A minibinder against a MarR family regulator

The starting design was a 74-residue minibinder, two helices joined by a loop, lying along its target, a MarR family DNA-binding transcriptional regulator from Bacteroidota.

Target: MESFLDQSAGYLINMTALLLKREMTGALSRNKINVTPEQWAILNRLSENSGLSQKEVAKRTFKDNANITRILDKLEKKGMVKRQMDANDRRVWKIHITKEGKRVRDQIEPLAKEILQKATHGIDPKDVQTFNAAAKKMLQNLGQ

Starting design: SEERKREIERMMEEVFEQIEALAREALRLFNRIGEAEPGSEEARRLEARFAKTVSEFYDKVDEYDELVDEYAEQ

Predicted starting complex, target first:
């Protein structure tokens, strides 16, 4: 039998993720923003690092190739990203955020920051850093 | 079309209300699990209901996300 602490951590993560998803979906709905939270996450990564390959985007967002391809196709249809052949390797496609994608990402960013601040209210930033490090390690352990 | 857009907006509102209700139910179950003796029959029943509620929540989020994309195509 797994210990109480192991089960408790799993339920805490599960419930927190559910509530964060609800908050983000609600914020996008109230502001009539026509992208999904997963689409915004991709736009955010592309805004941070221009010209990522599809493989690099998938890795940074913890998505498999089929899932990331589906999301990128929808964003490209919305005019928010473009695929561009790498000048140095014609077999590699680089993903660039468009002006419209950047506009939408910037529109959502303060909403996402407000949600995170609400969720972490009263938590020492050092403890947030420790939590993030542990969560990253858990992702590595479960993805291997 | 504008009529299709309004129809999709109505569906999005209905699905979002279901998302909210499922989140509240998941939270109620989560709190009851925390009060139950770990490993007990009660805890196992609550955990099963919680897992089902969480699954339903994400199914509804997927429905909502499909409507968002459909709306954007109008």
């Amino acid at each position: 039998m797994e210990s109480f602490l192991d089960q408790s951590a799993g339920y805490l993560i599960n419930m927190t993720a559910l509530l964060l998803k609800r908050e983000m979906t609600g914020a996008l709905s109230r502001n009539k923003i026509n992208v999904t939270p997963e689409q915004w996450a991709i736009l955010n990564r592309l805004s941070e690092n221009s010209g990522l390959s599809q493989k690099e985007v998938a890795k940074r967002t913890f998505k498999d190739n089929a899932n990331i391809t589906r999301i990128l196709d929808k964003l490209e249809k919305k005019g928010m990203v473009k695929r561009q052949m790498d000048a140095n390797d014609r077999r590699v496609w680089k993903i660039h955020i468009t002006k419209e994608g950047k506009r939408v990402r910037d529109q959502i960013e303060p909403l996402a920051k407000e949600i995170l601040q609400k969720a972490t209210h009263g938590i020492d930033p050092k403890d947030v850093q420790t939590f993030n490090a542990a969560a990253k390690k858990m992702l590595q352990n479960l993805g291997q | 079309s504008e009529e299709r857009k309004r129809e999709i907006e109505r569906m999005m509102e209905e699905v979002f209300e279901q998302i909210e209700a499922l989140a509240r139910e998941a939270l109620r179950l989560f709190n009851r699990i925390g009060e139950a003796e770990p490993g007990s029959e009660e805890a196992r029943r609550l955990e099963a209901r919680f897992a089902k509620t969480v699954s339903e929540f994400y199914d509804k989020v997927d429905e909502y996300d499909e409507l968002v994309d459909e709306y954007a195509e109008q």

Near the binder's loop, F30 and F50 covered target Y11 and M15. Midway along, F57 lay against target L18, K21 and R22. At the far end, V68 rested on a target loop, and acidic side chains met target lysines.

Every structure and binding outcome here was predicted by computer, not measured. Each trial mutated the best binder so far, called the parent sequence.

Trial 1. E9D shortened a helix 1 residue with no steady target contact, and F50W enlarged the helix 2 ring lying on target Y11 and M15. Predicted affinity increased, and both mutations were carried forward. W50 kept those partners and added target N14, while D9 grazed target K32. The broader ring plausibly covered more surface, though neither mutation was tested alone.

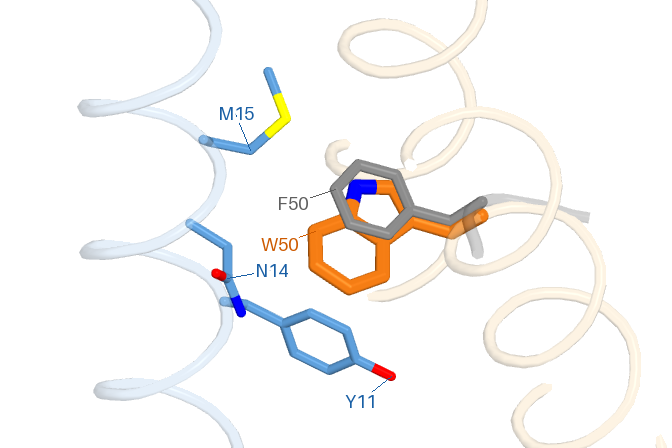
F50W beside target Y11, N14 and M15, with the old side chain gray, the new one orange and target residues blue. Dashes in these pictures mark polar contacts in a single prediction; some don't hold up in repeat predictions, and the text doesn't count them.

Trial 2. F16I, E47V, F57Y and E66K came together. F16 had touched target T25 and G26, E47 had hydrogen-bonded to target Y11, F57 had covered target L18, K21 and R22, and E66 had paired with target K74. The variant scored below the parent sequence. I16 shifted to target S29, V47 only brushed Y11, and K66 lost the salt bridge. Y57 stayed on L18 but traded its other packing for backbone hydrogen bonds. Any of these losses could have contributed.

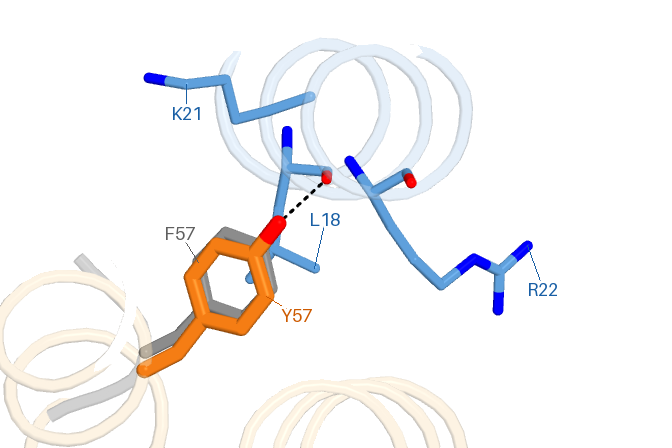
F57Y with target L18, K21 and R22.

Trial 3. A26I added bulk where helix 1 met target M15, and Y71K replaced a helix 2 ring resting on target N34. The pair was predicted to be severely damaging. No reliable bound arrangement emerged, so crowding at M15 and loss of the ring both remained conjectures.

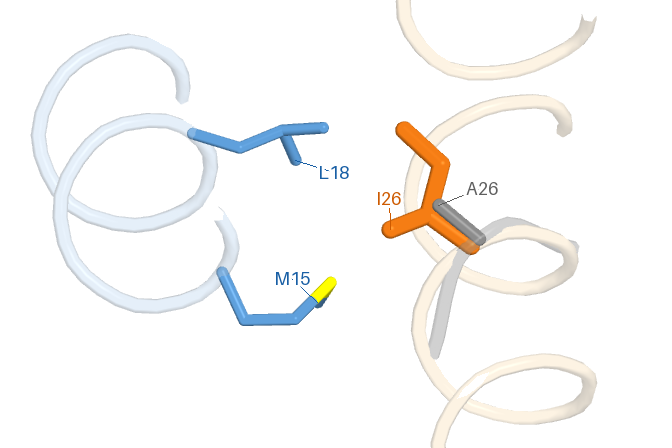
A26I near target M15 and L18, with the variant laid onto the parent's pose.

Trial 4. The mutations were A23V, V61E, Y64L and V68I. A23 had grazed target L18 and R22, V61 had touched target K21, Y64 had lain on target T25 and hydrogen-bonded to S29, and V68 had covered target N34, V35 and T36. Predicted binding was much weaker. V23 packed more closely, E61 hydrogen-bonded to T25 and I68 kept its partners, but L64 scarcely reached T25 and binder F57 lost R22. The added contacts apparently could not offset the disturbance.

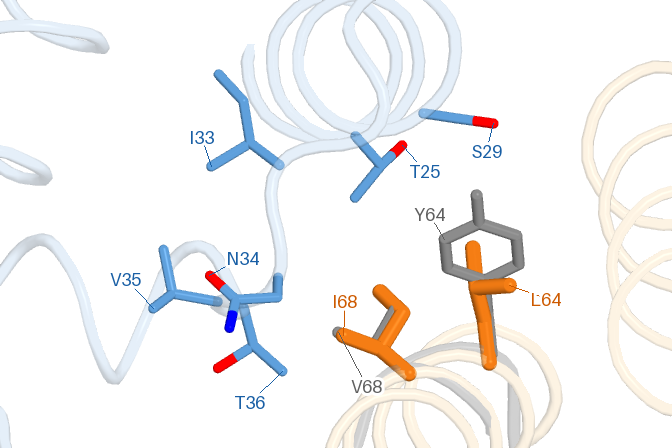
V68I and Y64L with target T25, S29 and I33 through T36.

Trial 5. F30L removed a helix 1 ring that touched target Y11, L12 and M15. It was predicted to be tolerated, with no real gain, and the parent sequence stayed. Leucine kept Y11 and M15 but lost L12, suggesting that a smaller hydrophobic side chain sufficed.

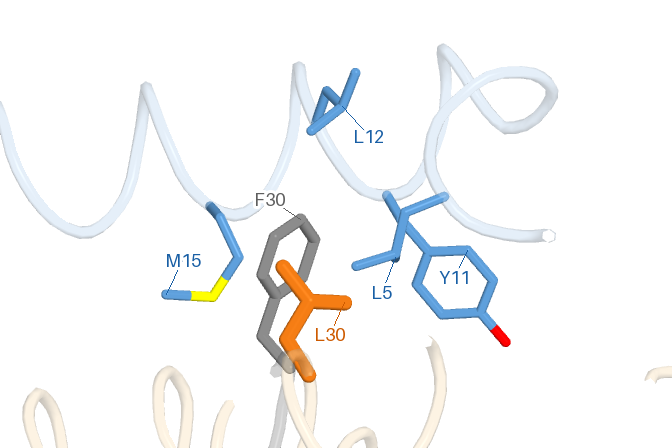
F30L among target L5, Y11, L12 and M15.

Trial 6. W50A stripped away the ring spanning target Y11, N14 and M15. Predicted affinity decreased sharply. Alanine made no lasting target contact, and this lone mutation pointed to position 50 as an anchor, probably because a large ring shielded the hydrophobic patch from water.

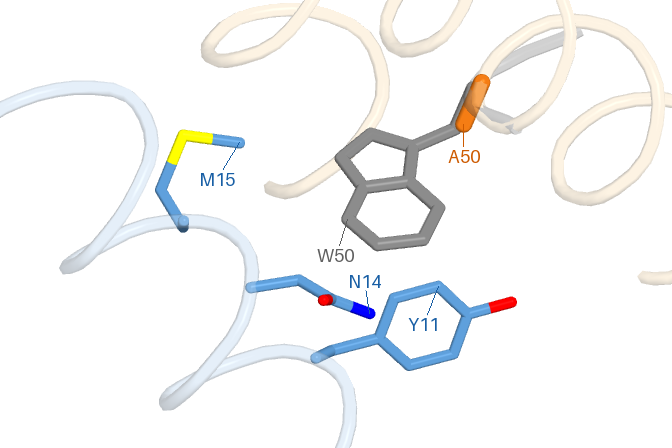
W50A opposite target Y11, N14 and M15.

Trial 7. G39A changed a binder loop residue without steady target contact. D69I removed a helix 2 carboxylate that hydrogen-bonded to target Q39 and formed salt bridges with target K74 and K78. The variant scored far below the parent sequence and could not be placed confidently. Isoleucine could supply none of those polar bonds, a likely cost, although losing the flexible glycine might also have strained the loop.

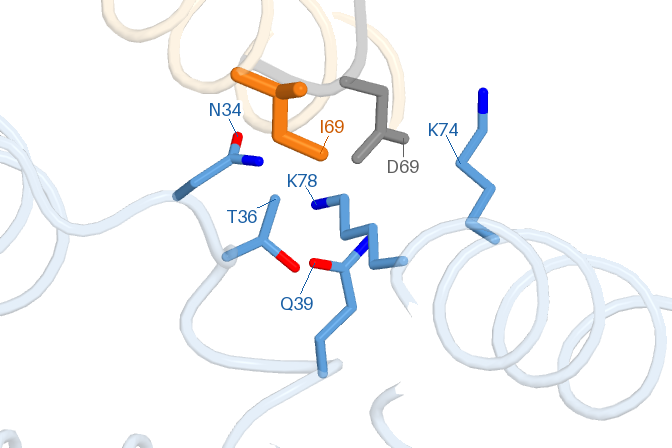
D69I with target N34, T36, Q39, K74 and K78.

Trial 8. A26S put a hydroxyl against target M15, while Y64I replaced the ring that met target T25 and S29. Together they were predicted to diminish binding greatly, leaving no dependable pose. Serine may have suited the greasy methionine poorly, or branched isoleucine may have fitted badly at T25.

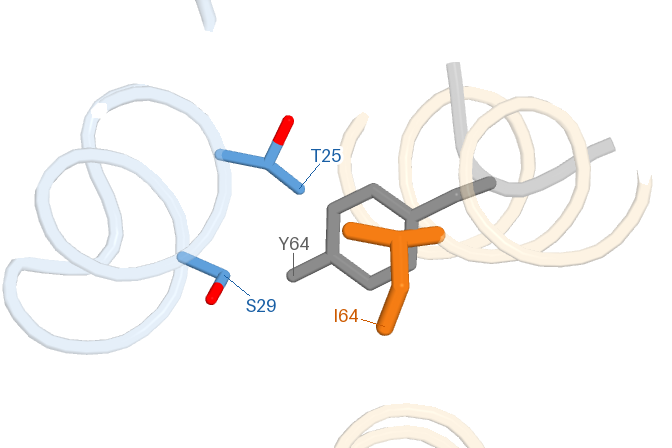
Y64I beside target T25 and S29.

Trial 9. E73A removed a salt bridge between the end of helix 2 and target K77. Predicted binding was essentially unchanged, and the parent sequence was retained. A73 made no steady contact, so the bridge seemed dispensable, as is common for charge pairs exposed to water.

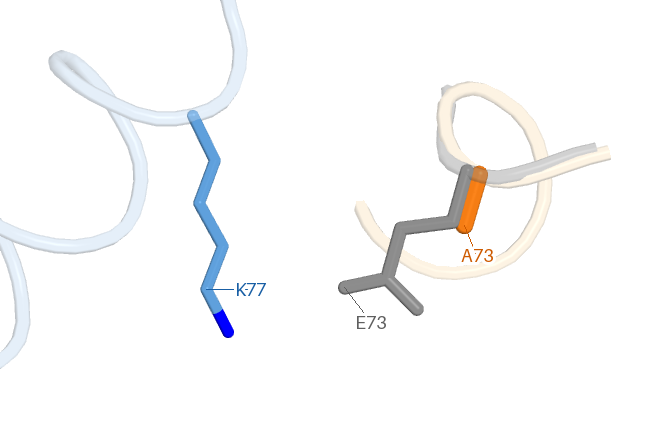
E73A and target K77.

Trial 10. V54F and V68K replaced two helix 2 valines, the first on target L18 and the second on target N34, V35 and T36. Predicted affinity decreased steeply. F54 spread onto target N14 and M15, while binder L27 and W50 lost M15. K68 hydrogen-bonded to the backbone of target I33 but gave up T36, and binder Y71 left N34. Both larger side chains may have displaced useful neighbors.

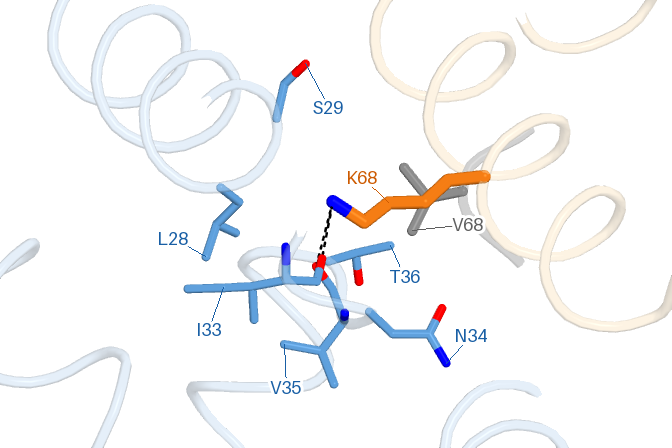
V68K with target L28, S29 and I33 through T36.

Trial 11. D9E, F30Y, I33A and A72L were combined. D9 had grazed target K32, F30 had covered target Y11, L12 and M15, binder I33 had touched Y11, and A72 had met target K78. Predicted binding was weaker. The binder sat differently, with Y30 on target Q7, L72 on target T25, L28, S29 and T36, and neither E9 nor A33 in steady contact. A loosened grip around Y11, or a new site for the leucine, might have driven the shift.

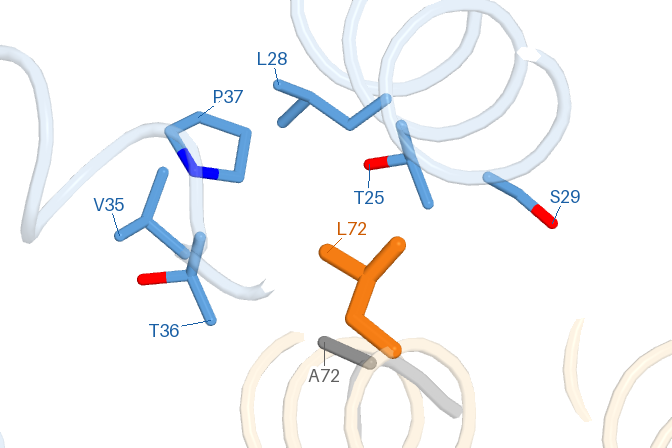
A72L with target T25, L28, S29 and V35 through P37, the parent binder laid onto the variant's pose.

Trial 12. A23W, W50V, Y64T and D69E altered the slight contact with target L18 and R22, the ring on target Y11, N14 and M15, the ring on target T25, and the acid at target Q39, K74 and K78, respectively. The combination was predicted to be very damaging and gave no trustworthy pose. Shrinking W50 was a likely contributor, given trial 6, but the other mutations could not be judged separately.

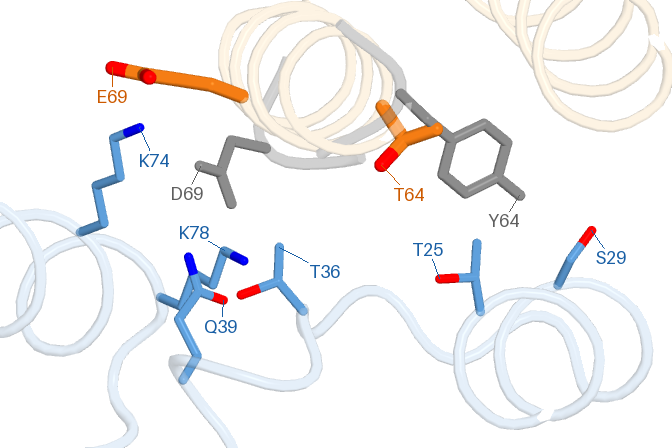
D69E and Y64T near target T25, S29, T36, Q39, K74 and K78, with the variant laid onto the parent's pose.

Trial 13. E47R reversed the charge of a residue hydrogen-bonded to target Y11, and F57Y added a hydroxyl to the ring on target L18, K21 and R22. This variant scored below the parent sequence. R47 preserved the Y11 contacts, while Y57 again bonded to the backbone of L18 and R22 and lost packing on K21 and R22. The repeat suggested that phenylalanine better suited the hydrocarbon stems of those side chains, although position 47 had changed both times.

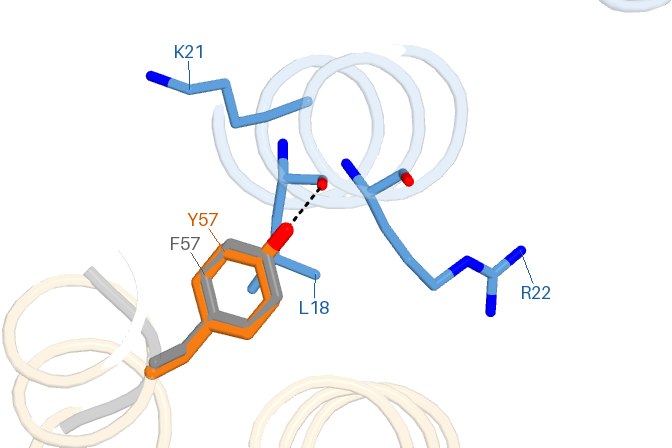
F57Y against target L18, K21 and R22.

Trial 14. Y64H exchanged the ring that lay on target T25 and hydrogen-bonded to S29 for a smaller one. It was predicted to boost binding and joined the parent sequence. H64 kept T25 without the S29 bond, so that bond appeared unnecessary. A compact polar ring may have fitted better, but the contacts alone did not explain the gain.

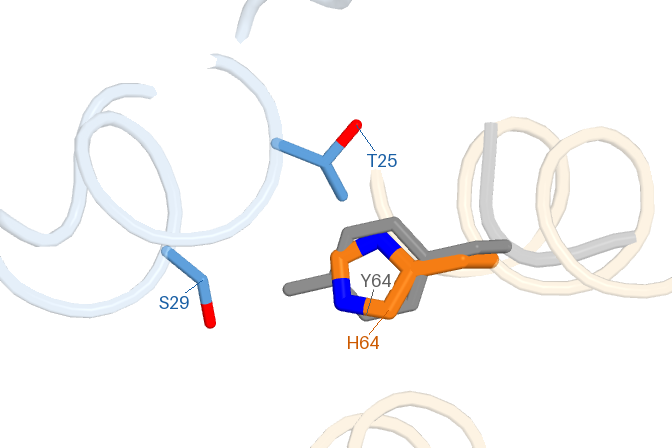
Y64H with target T25 and S29.

Trial 15. R10V, E20D, F30L and E66D came next. R10 and E66 had no steady target contact in this parent, E20 grazed target R22, and F30 covered target Y11, L12 and M15. The set was predicted to be advantageous, and all four were kept. D20 formed a salt bridge with R22, which binder F16 and A23 now also packed against, and binder E73 regained a bridge to target K77. L30 held Y11 and M15, while V10 and D66 stayed clear. Since F30L alone had been neutral, the closer fit around R22 was a plausible, unproven explanation.

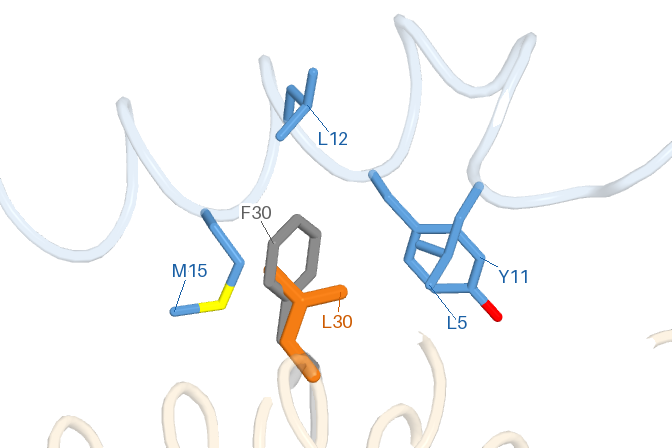
F30L beside target L5, Y11, L12 and M15.

Trial 16. H64L replaced the ring on target T25 with an aliphatic side chain. Predicted affinity decreased, and histidine stayed. Leucine still touched T25, so the difference may have lain in histidine's flat shape or polarity.

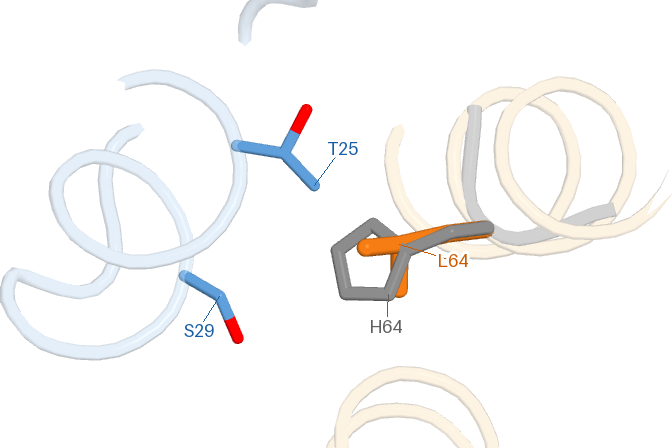
H64L near target T25 and S29.

The best design came from trial 15 and carried E9D, R10V, E20D, F30L, F50W, Y64H and E66D. Its predicted binding was far stronger than at the start, with a confidently modelled interface.

Final design: SEERKREIDVMMEEVFEQIDALAREALRLLNRIGEAEPGSEEARRLEARWAKTVSEFYDKVDEHDDLVDEYAEQ

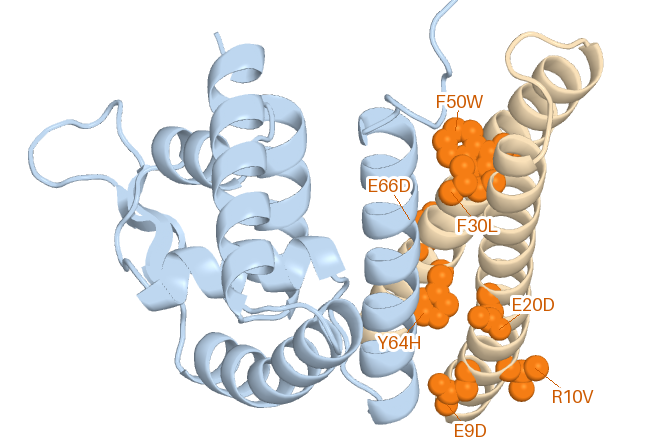
The final complex, with the target pale blue, the binder pale orange and side chains differing from the start as orange spheres.

What, then, did this target want? The predictions most clearly favored a large aromatic at binder position 50, over target Y11, N14 and M15, and histidine over tyrosine or leucine at 64, against target T25. Leucine or phenylalanine served at 30, and the acid at 73 was optional.

Less certainly, because mutations came in groups, they favored alanine at 26 against target M15, valine at 54 against target L18, phenylalanine at 57 across target L18, K21 and R22, and valine at 68 on the target's N34 to T36 loop. Aspartates suited 20, facing target R22, and 69, facing target Q39, K74 and K78. The predictions argued against shrinking the ring at 50, crowding its neighbors, or trading established packing for extra hydrogen bonds.